Biochemist: The target is a putative IS605 OrfB family transposase from Nitrososphaera, possibly just one domain of it: MTKRTYKFRLYPTEEQVKKLEDTIETCRHLYNDSLGERRVDWDVGFYEQKQLLTLRKQDSKYLKQVHSQVLQDVILRLDKAYQAFFKKLAKYPKFKRKDKYNSFTYPQYNNGWKIKDNNKLVLSCIGSIKIKMHRIPIGTLKSCTIVRDVDQ

The starting antibody Fv, numbered sequentially along each chain, is: VH: EVQLVESGGGLVQPGGSLRLSCAASGFDFSKFAMHWVRQAPGKGLEWVASIRIRDGDTSYADSVKGRFTISADTSKNTAYLQMNSLRAEDTAVYYCARSYYFYRSSRGEYYISLAYWGQGTLVTVSS VL: DIQMTQSPSSLSASVGDRVTITCRASQSIGTKLAWYQQKPGKAPKLLIYSAIILFSGVPSRFSGSRSGTDFTLTISSLQPEDFATYYCQQGYDELPTFGQGTKVEIK

Here is the predicted structure of the unmutated complex.
Amino acid sequence: MTKRTYKFRLYPTEEQVKKLEDTIETCRHLYNDSLGERRVDWDVGFYEQKQLLTLRKQDSKYLKQVHSQVLQDVILRLDKAYQAFFKKLAKYPKFKRKDKYNSFTYPQYNNGWKIKDNNKLVLSCIGSIKIKMHRIPIGTLKSCTIVRDVDQ
Amino acid sequence: EVQLVESGGGLVQPGGSLRLSCAASGFDFSKFAMHWVRQAPGKGLEWVASIRIRDGDTSYADSVKGRFTISADTSKNTAYLQMNSLRAEDTAVYYCARSYYFYRSSRGEYYISLAYWGQGTLVTVSS
Amino acid sequence: DIQMTQSPSSLSASVGDRVTITCRASQSIGTKLAWYQQKPGKAPKLLIYSAIILFSGVPSRFSGSRSGTDFTLTISSLQPEDFATYYCQQGYDELPTFGQGTKVEIK
């Protein structure tokens, strides 16, 4: 079994850019709030924070605008950061400023994301975004990560 | 181990002044926010003031604004509450407490939980 | 200011009873709610934060829940050491506020 990553540039409308930026910002806030909980008590783990996510969504207009698996991936990213810290592979996790949190992930094909007509990326809560596919992915599609490029 | 020890309480006349100290040990003082919470005899808990140690950012309850000043000395790992123009209603046990430095999100949310408290120091304001 | 209204203000219960204390916020505070236990002459102790997360060392008989702006602390089987006053506290804004307290007394 071999995994391969394909990178494509997105060509979103201005309205879609705002939705993408809002999604990144919502994920950053969730990451930081979840990090704050771990800083009160290191015994807090992935299971507790996943359960808490359901409560957070009850009246959050921001979290309701993001696909549930994207939000669960945020909690998983935090847990992995803590596991790496406990294994002494990384420094203690830090709160993320706007310029330090630039991506979000749909972990499952056809659950929040898909490719249509080899020229559109369909994202739940965001819409169909034009992409330029310079090559066709081979094999079973799994996850999709949207990354905001810092200016070059 | 985390320890917070308050001192400086006592009896003072209305209009007087008093300075409380909260000596901290067992943690990196610069990574936290310190708070004063008071409790009048037979009453509930009332937050008084907070200071974020790293940058000295402060907040005060309306009931003490202009009369009380929270400060910290990182070289001594000590937070202070300077209380001026004291009134009878300021009579209380004063606790210091620690939170991890609170994070203000761009959406206006804070994250304040008081996991560690001192044992308190009594301030009595009476003629 | 965000007001936190606790109910009841006191209750009497026997060892082994299930005890429920509620706290209502005057506005949405998300999950930014903590519960404290205080015994006479002692400083408060953190029991629960973020509405449902048990602080280390707190017995599993304590639990928290949330429905909208209503928060609940439950003690599933009251023990002799649980007779105390309980406070909720919002940590949502820069002006934290406490409920007025709930005294749990022996019946």
């Amino acid at each position: 079994m071999t995994k391969r990553t394909y990178k494509f540039r997105l060509y979103p409308t201005e309205e879609q850019v705002k939705k993408l930026e809002d999604t990144i910002e919502t994920c950053r806030h969730l990451y930081n709030d979840s990090l704050g909980e771990r800083r009160v008590d290191w015994d807090v783990g992935f299971y507790e924070q996943k359960q808490l996510l359901t409560l957070r969504k009850q009246d959050s207009k921001y979290l309701k605008q993001v696909h549930s698996q994207v939000l669960q991936d945020v909690i998983l990213r935090l847990d992995k950061a803590y596991q790496a810290f406990f294994k002494k592979l990384a420094k203690y996790p830090k709160f993320k400023r706007k310029d330090k949190y630039n991506s979000f992930t749909y972990p499952q094909y056809n659950n929040g994301w898909k490719i249509k007509d080899n020229n559109k990326l369909v994202l739940s809560c965001i819409g169909s975004i034009k992409i330029k596919m310079h090559r066709i992915p081979i094999g079973t599609l799994k996850s999709c990560t949207i990354v905001r490029d810092v200016d070059q | 181990e985390v320890q917070l020890v308050e001192s400086g309480g006592g009896l003072v006349q209305p209009g007087g002044s008093l300075r409380l100290s909260c000596a901290a040990s067992g943690f990196d003082f610069s990574k936290f926010a310190m708070h004063w919470v008071r409790q009048a005899p037979g009453k509930g808990l009332e937050w008084v003031a907070s200071i974020r140690i790293r940058d000295g950012d402060t907040s005060y309850a309306d009931s003490v604004k202009g009369r009380f000043t929270i400060s910290a000395d990182t070289s001594k790992n000590t937070a202070y509450l300077q209380m001026n123009s004291l009134r009878a209603e300021d009579t209380a046990v004063y606790y210091c407490a620690r939170s991890y430095y609170f994070y203000r999100s761009s959406r206006g949310e804070y994250y304040i939980s008081l996991a560690y408290w001192g044992q308190g120091t009594l301030v009595t304001v009476s003629s | 200011d965000i007001q936190m209204t606790q109910s009841p203000s006191s209750l009497s219960a026997s060892v082994g009873d299930r005890v429920t204390i509620t706290c209502r916020a005057s506005q949405s505070i998300g999950t930014k709610l903590a519960w404290y236990q205080q015994k006479p002459g002692k400083a408060p102790k953190l029991l629960i934060y973020s509405a449902i997360i048990l602080f280390s060392g707190v017995p599993s008989r304590f639990s928290g829940s949330r429905s909208g702006t209503d928060f609940t602390l439950t003690i599933s089987s009251l023990q002799p050491e649980d007779f105390a006053t309980y406070y909720c506290q919002q940590g949502y804004d820069e002006l934290p506020t406490f409920g007025q307290g709930t005294k749990v007394e022996i019946k």

Structural biologist: Every structure and binding change here comes from a computational assessment of predicted interfaces, not from measurement.

Biochemist: I need something at least as good as the start. Is L:T31N, in the light chain's CDR-L1, predicted to clear that bar?

Structural biologist: No, it falls short. L:T31 rests against L52, L55 and R56 (unprefixed residues are the target's). The mutant has no reliable modelled pose, so I can only infer that threonine's methyl group suits those leucines better than a polar amide does.

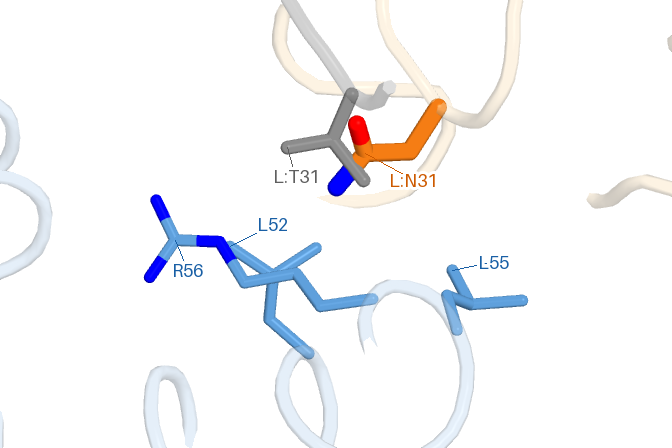
L:T31N beside L52, L55 and R56, with the old side chain gray, the new one orange and target residues blue. Here and below, any dashes link polar atoms that lie close in one sampled model; the discussion ignores those that don't recur across predictions.

Biochemist: Is the mutant combining heavy-chain H:Y100A and H:Y111W with L:I52V and L:F55N expected to bind worse than the parent?

Structural biologist: Yes, worse. In the parent's CDR-H3, H:Y100 hydrogen-bonds to R39 and touches F95, while H:Y111 lies against E37. In CDR-L2, L:I52 meets L52 and L55, and L:F55 covers V40 and D41. Three of the substitutions remove nonpolar surface, but the new pose is uncertain and none can be blamed individually.

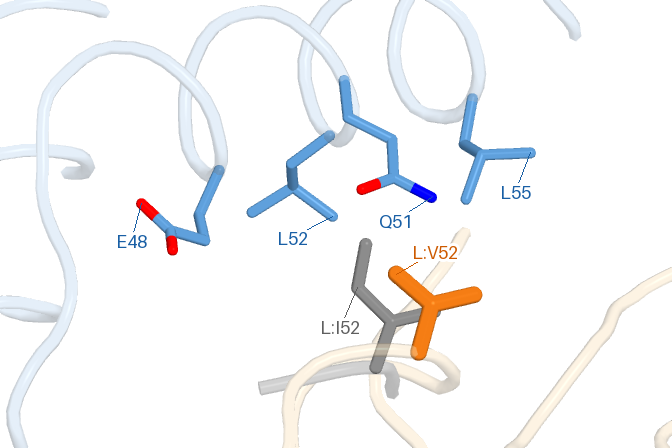
L:I52V with target residues E48, Q51, L52 and L55.

Biochemist: Does H:Y100D impair predicted binding?

Structural biologist: No, it improves it, and this mutant becomes the parent. Aspartate gives up tyrosine's hydrogen bond to R39 and its contact with F95, but stays against R39. A negative charge beside that arginine plausibly helps, although no salt bridge appears. Elsewhere in the loop, H:E109 replaces H:S106 as a hydrogen-bond partner of H29.

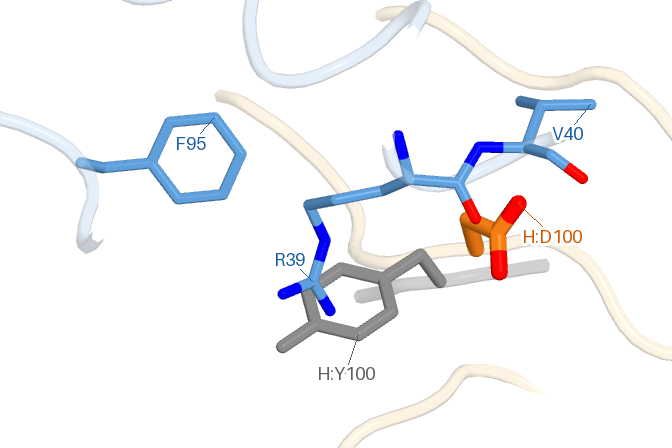
H:Y100D with target residues R39, V40 and F95.

Biochemist: Do H:S99A, H:D100Y, H:R104Y and L:G30T together do anything to binding in the model?

Structural biologist: Yes, they weaken it greatly, leaving no dependable pose. H:S99 and H:R104 have no consistent target contact in the parent, and L:G30 only grazes D59. Restoring H:Y100 undoes the earlier gain, but the other substitutions may also matter, perhaps by reshaping the loops.

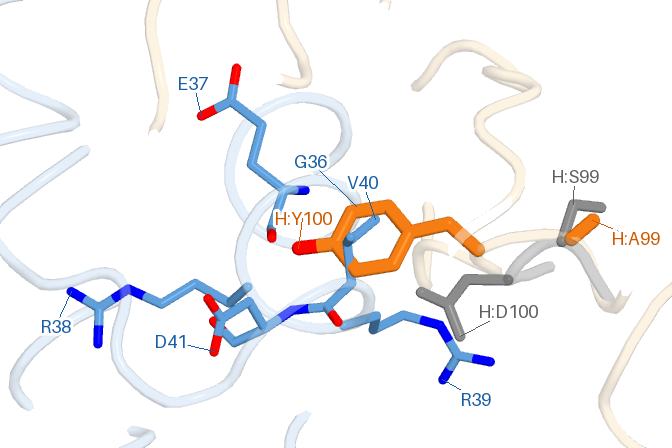
H:D100Y and H:S99A overlaid on the parent's pose, near target residues G36 through D41.

Biochemist: Would H:K31Q, H:D100E, H:Y111H and H:S113A leave the Fv binding any differently?

Structural biologist: Yes, it is predicted to bind more strongly, so all four carry forward. The longer H:E100 forms a salt bridge with R39 and also reaches V40. In CDR-H1, H:K31 only brushes R39, whereas H:Q31 makes a backbone hydrogen bond to it and removes a positive charge from its vicinity. H:H111 settles against G36 and E37, where the parent's tyrosine has no lasting contact, and H:A113 loses serine's faint touch on V40. Better complementarity around R39 is a reasonable reading, but the credit belongs to the set.

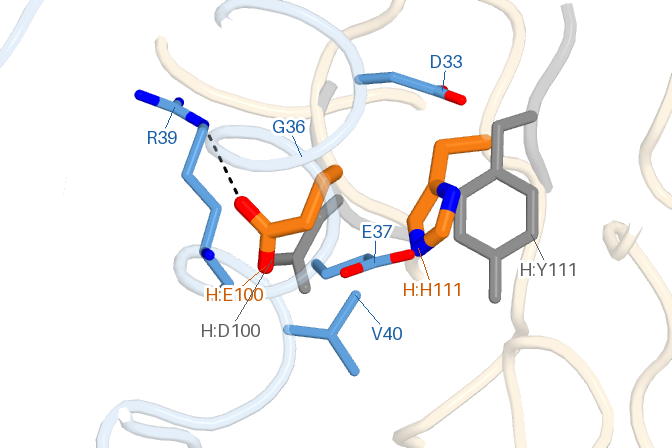
H:D100E and H:Y111H with target residues D33, G36, E37, R39 and V40.

Biochemist: After H:Y103W, does predicted binding go down?

Structural biologist: No, it stays about level, and the parent is kept. Both rings lie against F95, while H:H111 loses touch with G36 and E37 in the mutant. The larger aromatic seems to fit without adding anything useful.

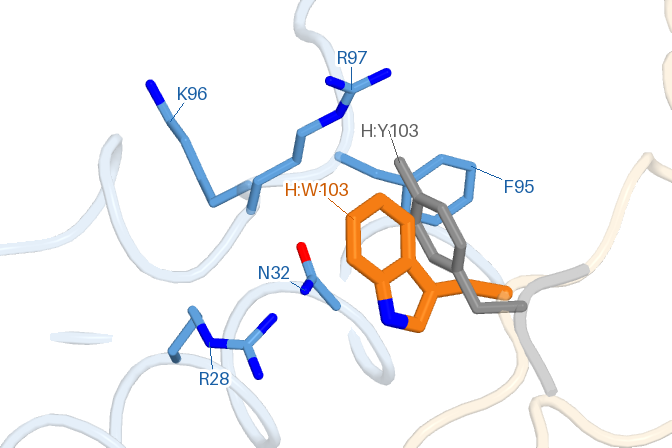
H:Y103W with target residues R28, N32, F95, K96 and R97.

Biochemist: Is the combination of H:E109H, L:K32R, L:S50R and L:F55W expected to at least match the parent?

Structural biologist: No, it falls far short. In the parent, H:E109 skims H29 and D33, L:K32 forms a salt bridge with D33 near the like-charged R56, L:S50 hydrogen-bonds to E37, and L:F55 sits on V40 and D41. The light-chain replacements are all bulkier, so crowding is possible, but without a trustworthy pose I cannot locate the problem.

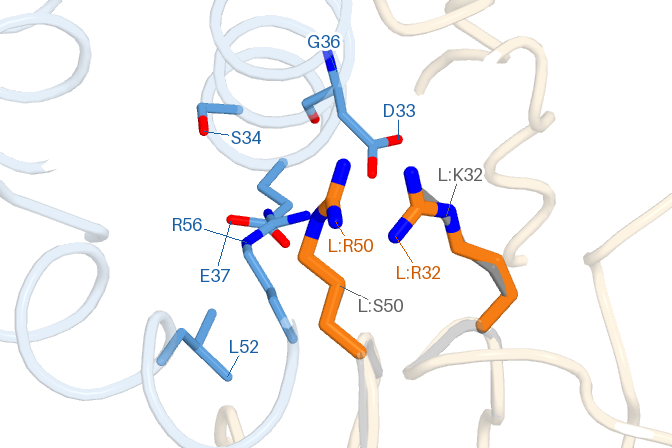
L:S50R and L:K32R overlaid on the parent's pose, near target residues D33, S34, G36, E37, L52 and R56.

Biochemist: Is L:I52F worse than the parent in the predictions?

Structural biologist: Yes, it is worse. Phenylalanine touches L52 and L55 just as isoleucine does, but L:T31 loses L55, L:S28 loses its hydrogen bond to D59, and H:H111 leaves G36. Framework residue L:R66 gains some contact with D59. I infer that the rigid ring nudges neighbouring CDR-L1 out of position.

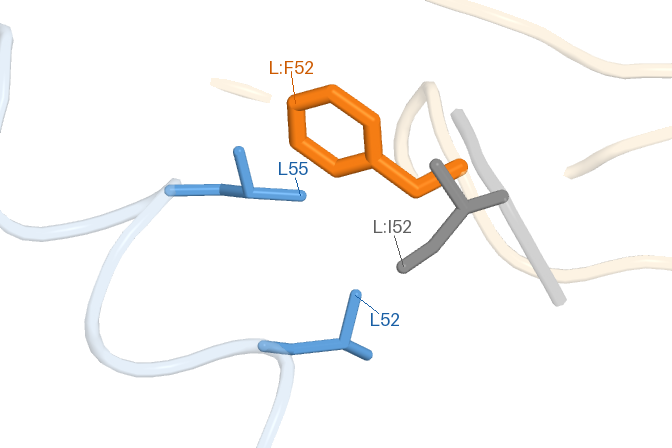
L:I52F with target residues L52 and L55.

Biochemist: Does H:Y103F impair modelled binding?

Structural biologist: No, binding is left roughly intact, and the parent stays. The ring still meets F95, and only H:H111's contact with G36 disappears. Together with the tryptophan result, this suggests that the hydroxyl is dispensable and any of these aromatics will serve.

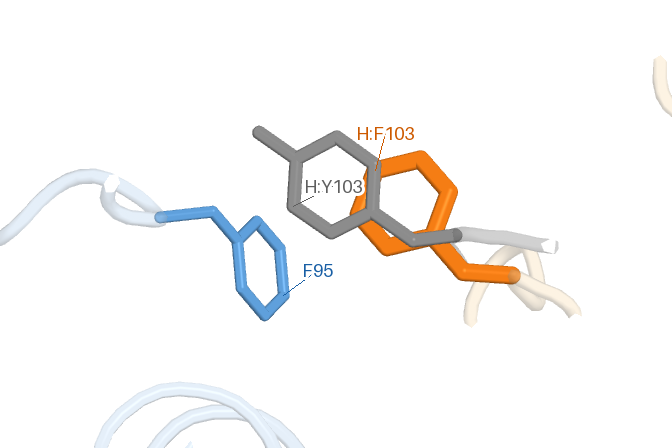
H:Y103F with target residue F95.

Biochemist: Does L:F55K do anything to predicted binding?

Structural biologist: Not really, it is neutral and is not adopted. Lysine keeps phenylalanine's contact with D41 but loses V40. L:S56 now touches D43 without hydrogen-bonding to it, and H:H111 slips off G36 and E37. A positive charge near these aspartates might offset the losses, though no salt bridge is seen.

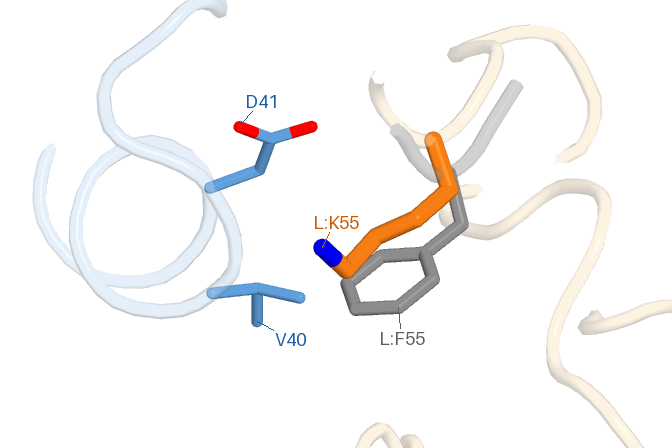
L:F55K with target residues V40 and D41.

Biochemist: Would L:S50R on its own be expected to bind any differently from the parent?

Structural biologist: Yes, far more weakly. The small CDR-L2 serine sits against E37 and hydrogen-bonds to it, while the arginine mutant cannot be placed with confidence. Arginine looks attractive beside a glutamate, but it may lack room or be repelled by R56. This substitution could by itself account for the poor showing of the earlier combination containing it.

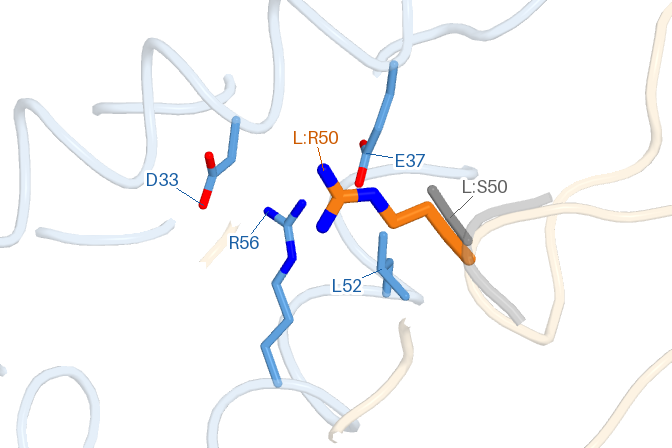
L:S50R with target residues D33, E37, L52 and R56.

Biochemist: With H:E100Y, H:Y103V, H:R107K and L:S50G, does binding go down in the model?

Structural biologist: Yes, it drops steeply, and no convincing pose emerges. The mutant removes the acid paired with R39, the ring against F95 and the hydroxyl bonded to E37. It also replaces H:R107, which hydrogen-bonds to T26 and lies along E25, H29 and Y62. Any of these could contribute.

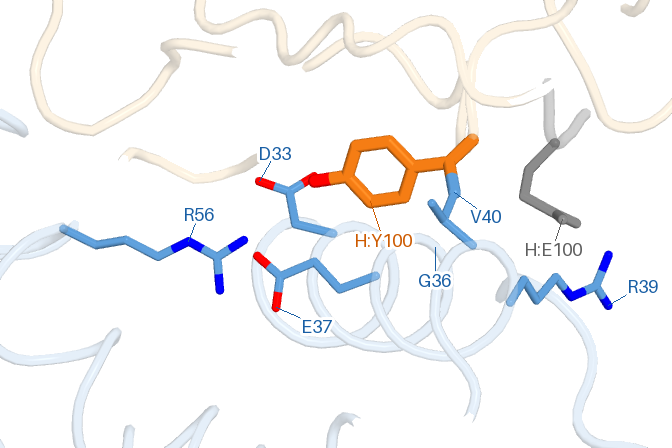
H:E100Y with target residues D33, G36, E37, R39, V40 and R56.

Biochemist: Does the framework substitution L:Y49I meet the parent's standard?

Structural biologist: Yes, it is predicted to roughly match it, so the parent stands. Isoleucine keeps contact with E37 and V40 but loses D41 and tyrosine's hydrogen bond to the E37 backbone. L:S50 picks up L52, and L:I53 trades E37 for E48. That hydrogen bond appears expendable, perhaps because the neighbours adjust.

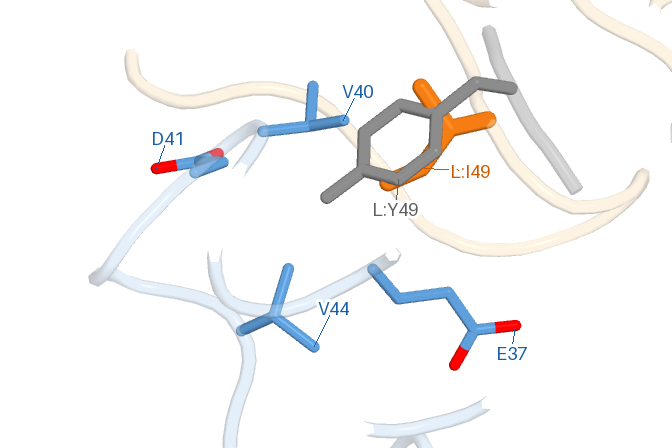
L:Y49I with target residues E37, V40, D41 and V44.

Biochemist: Is L:I53Y computed to bind worse than the parent?

Structural biologist: No, better, and it becomes the new parent. This CDR-L2 isoleucine touches E37 and V44. Tyrosine keeps both, extends to E48, Q49 and L52, and hydrogen-bonds to E37, while L:S50 gives up its own bond to that glutamate. L:Y49 also gains V44. A broad ring with a polar tip seems well suited to this mixed polar and nonpolar surface.

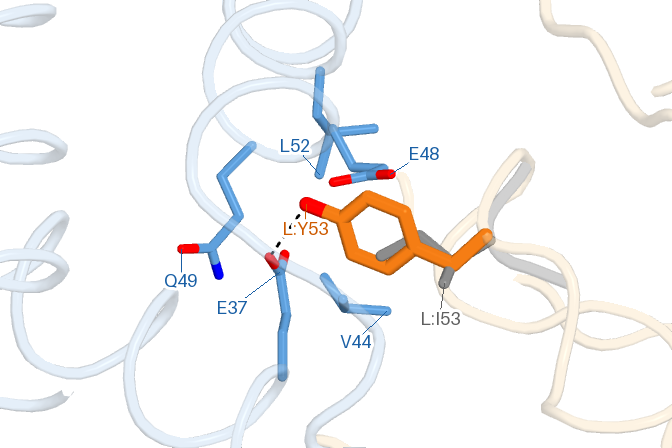
L:I53Y with target residues E37, V44, E48, Q49 and L52.

Biochemist: Does H:S106H impair predicted binding?

Structural biologist: No, it leaves it about the same, and is not carried forward. Serine makes only glancing contact with R28 and H29, whereas histidine rests against E25 and hydrogen-bonds to it. The contacts don't explain why that brings no gain.

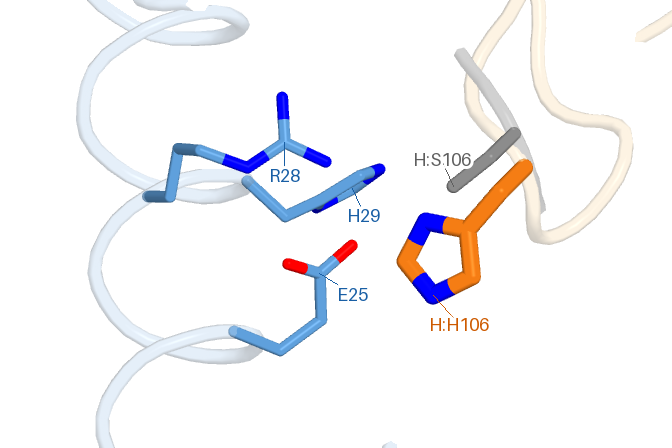
H:S106H with target residues E25, R28 and H29.

Biochemist: Does L:Y53K have any effect on expected binding?

Structural biologist: Yes, it weakens it sharply. Tyrosine's hydrogen bond to E37 and its spread from V44 to L52 give way to an unresolved pose. Lysine could in principle pair with E37 or E48, but both isoleucine and tyrosine fare better, suggesting that nonpolar bulk matters more here than charge.

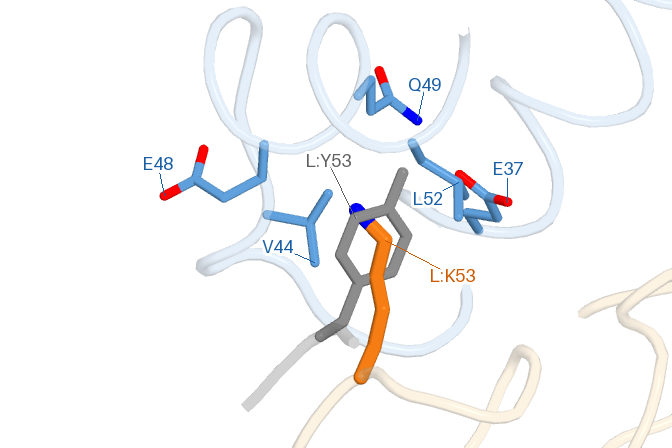
L:Y53K with target residues E37, V44, E48, Q49 and L52.

Biochemist: Which design is best overall?

Structural biologist: The one carrying H:K31Q, H:Y100E, H:Y111H, H:S113A and L:I53Y. It is predicted to bind far better than the start, with moderate confidence in its interface: VH: EVQLVESGGGLVQPGGSLRLSCAASGFDFSQFAMHWVRQAPGKGLEWVASIRIRDGDTSYADSVKGRFTISADTSKNTAYLQMNSLRAEDTAVYYCARSEYFYRSSRGEYHIALAYWGQGTLVTVSS VL: DIQMTQSPSSLSASVGDRVTITCRASQSIGTKLAWYQQKPGKAPKLLIYSAIYLFSGVPSRFSGSRSGTDFTLTISSLQPEDFATYYCQQGYDELPTFGQGTKVEIK

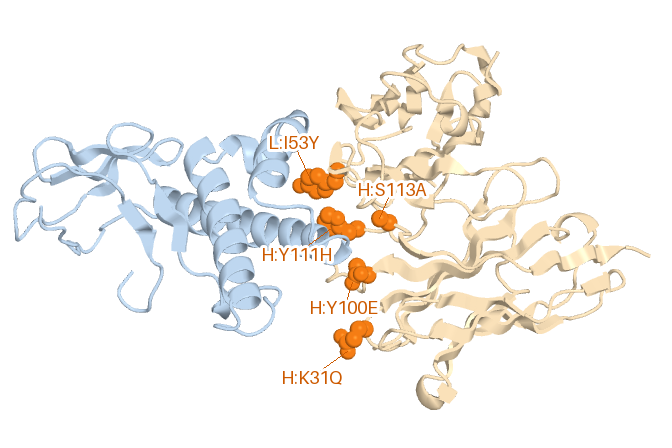
The whole final complex, with the target pale blue, the binder pale orange and side chains that differ from the start as orange spheres.

Biochemist: So what does this target want from a binder?

Structural biologist: The predictions favor an acidic residue at H:100 beside R39, though the final model shows contact with R39 and V40 without the salt bridge. They favor tyrosine at L:53, spanning E37 to L52, and compact side chains with nonpolar surface, L:T31 and L:I52, against L52 and L55. H:103 accepts any of the tested aromatics against F95, while L:49 and L:55 tolerate some change.

The final model also features H:H111 hydrogen-bonded to D33, H:R107 to T26 and L:S56 to D41 and D43, with salt bridges from L:K32 to D33 and L:R66 to D59. None of those is tested in isolation.

The predictions argue against asparagine at L:31, phenylalanine at L:52, arginine in place of the small L:S50, and lysine at L:53. Although much of this surface is acidic, they favor a side chain that fits its local shape over one that simply adds positive charge.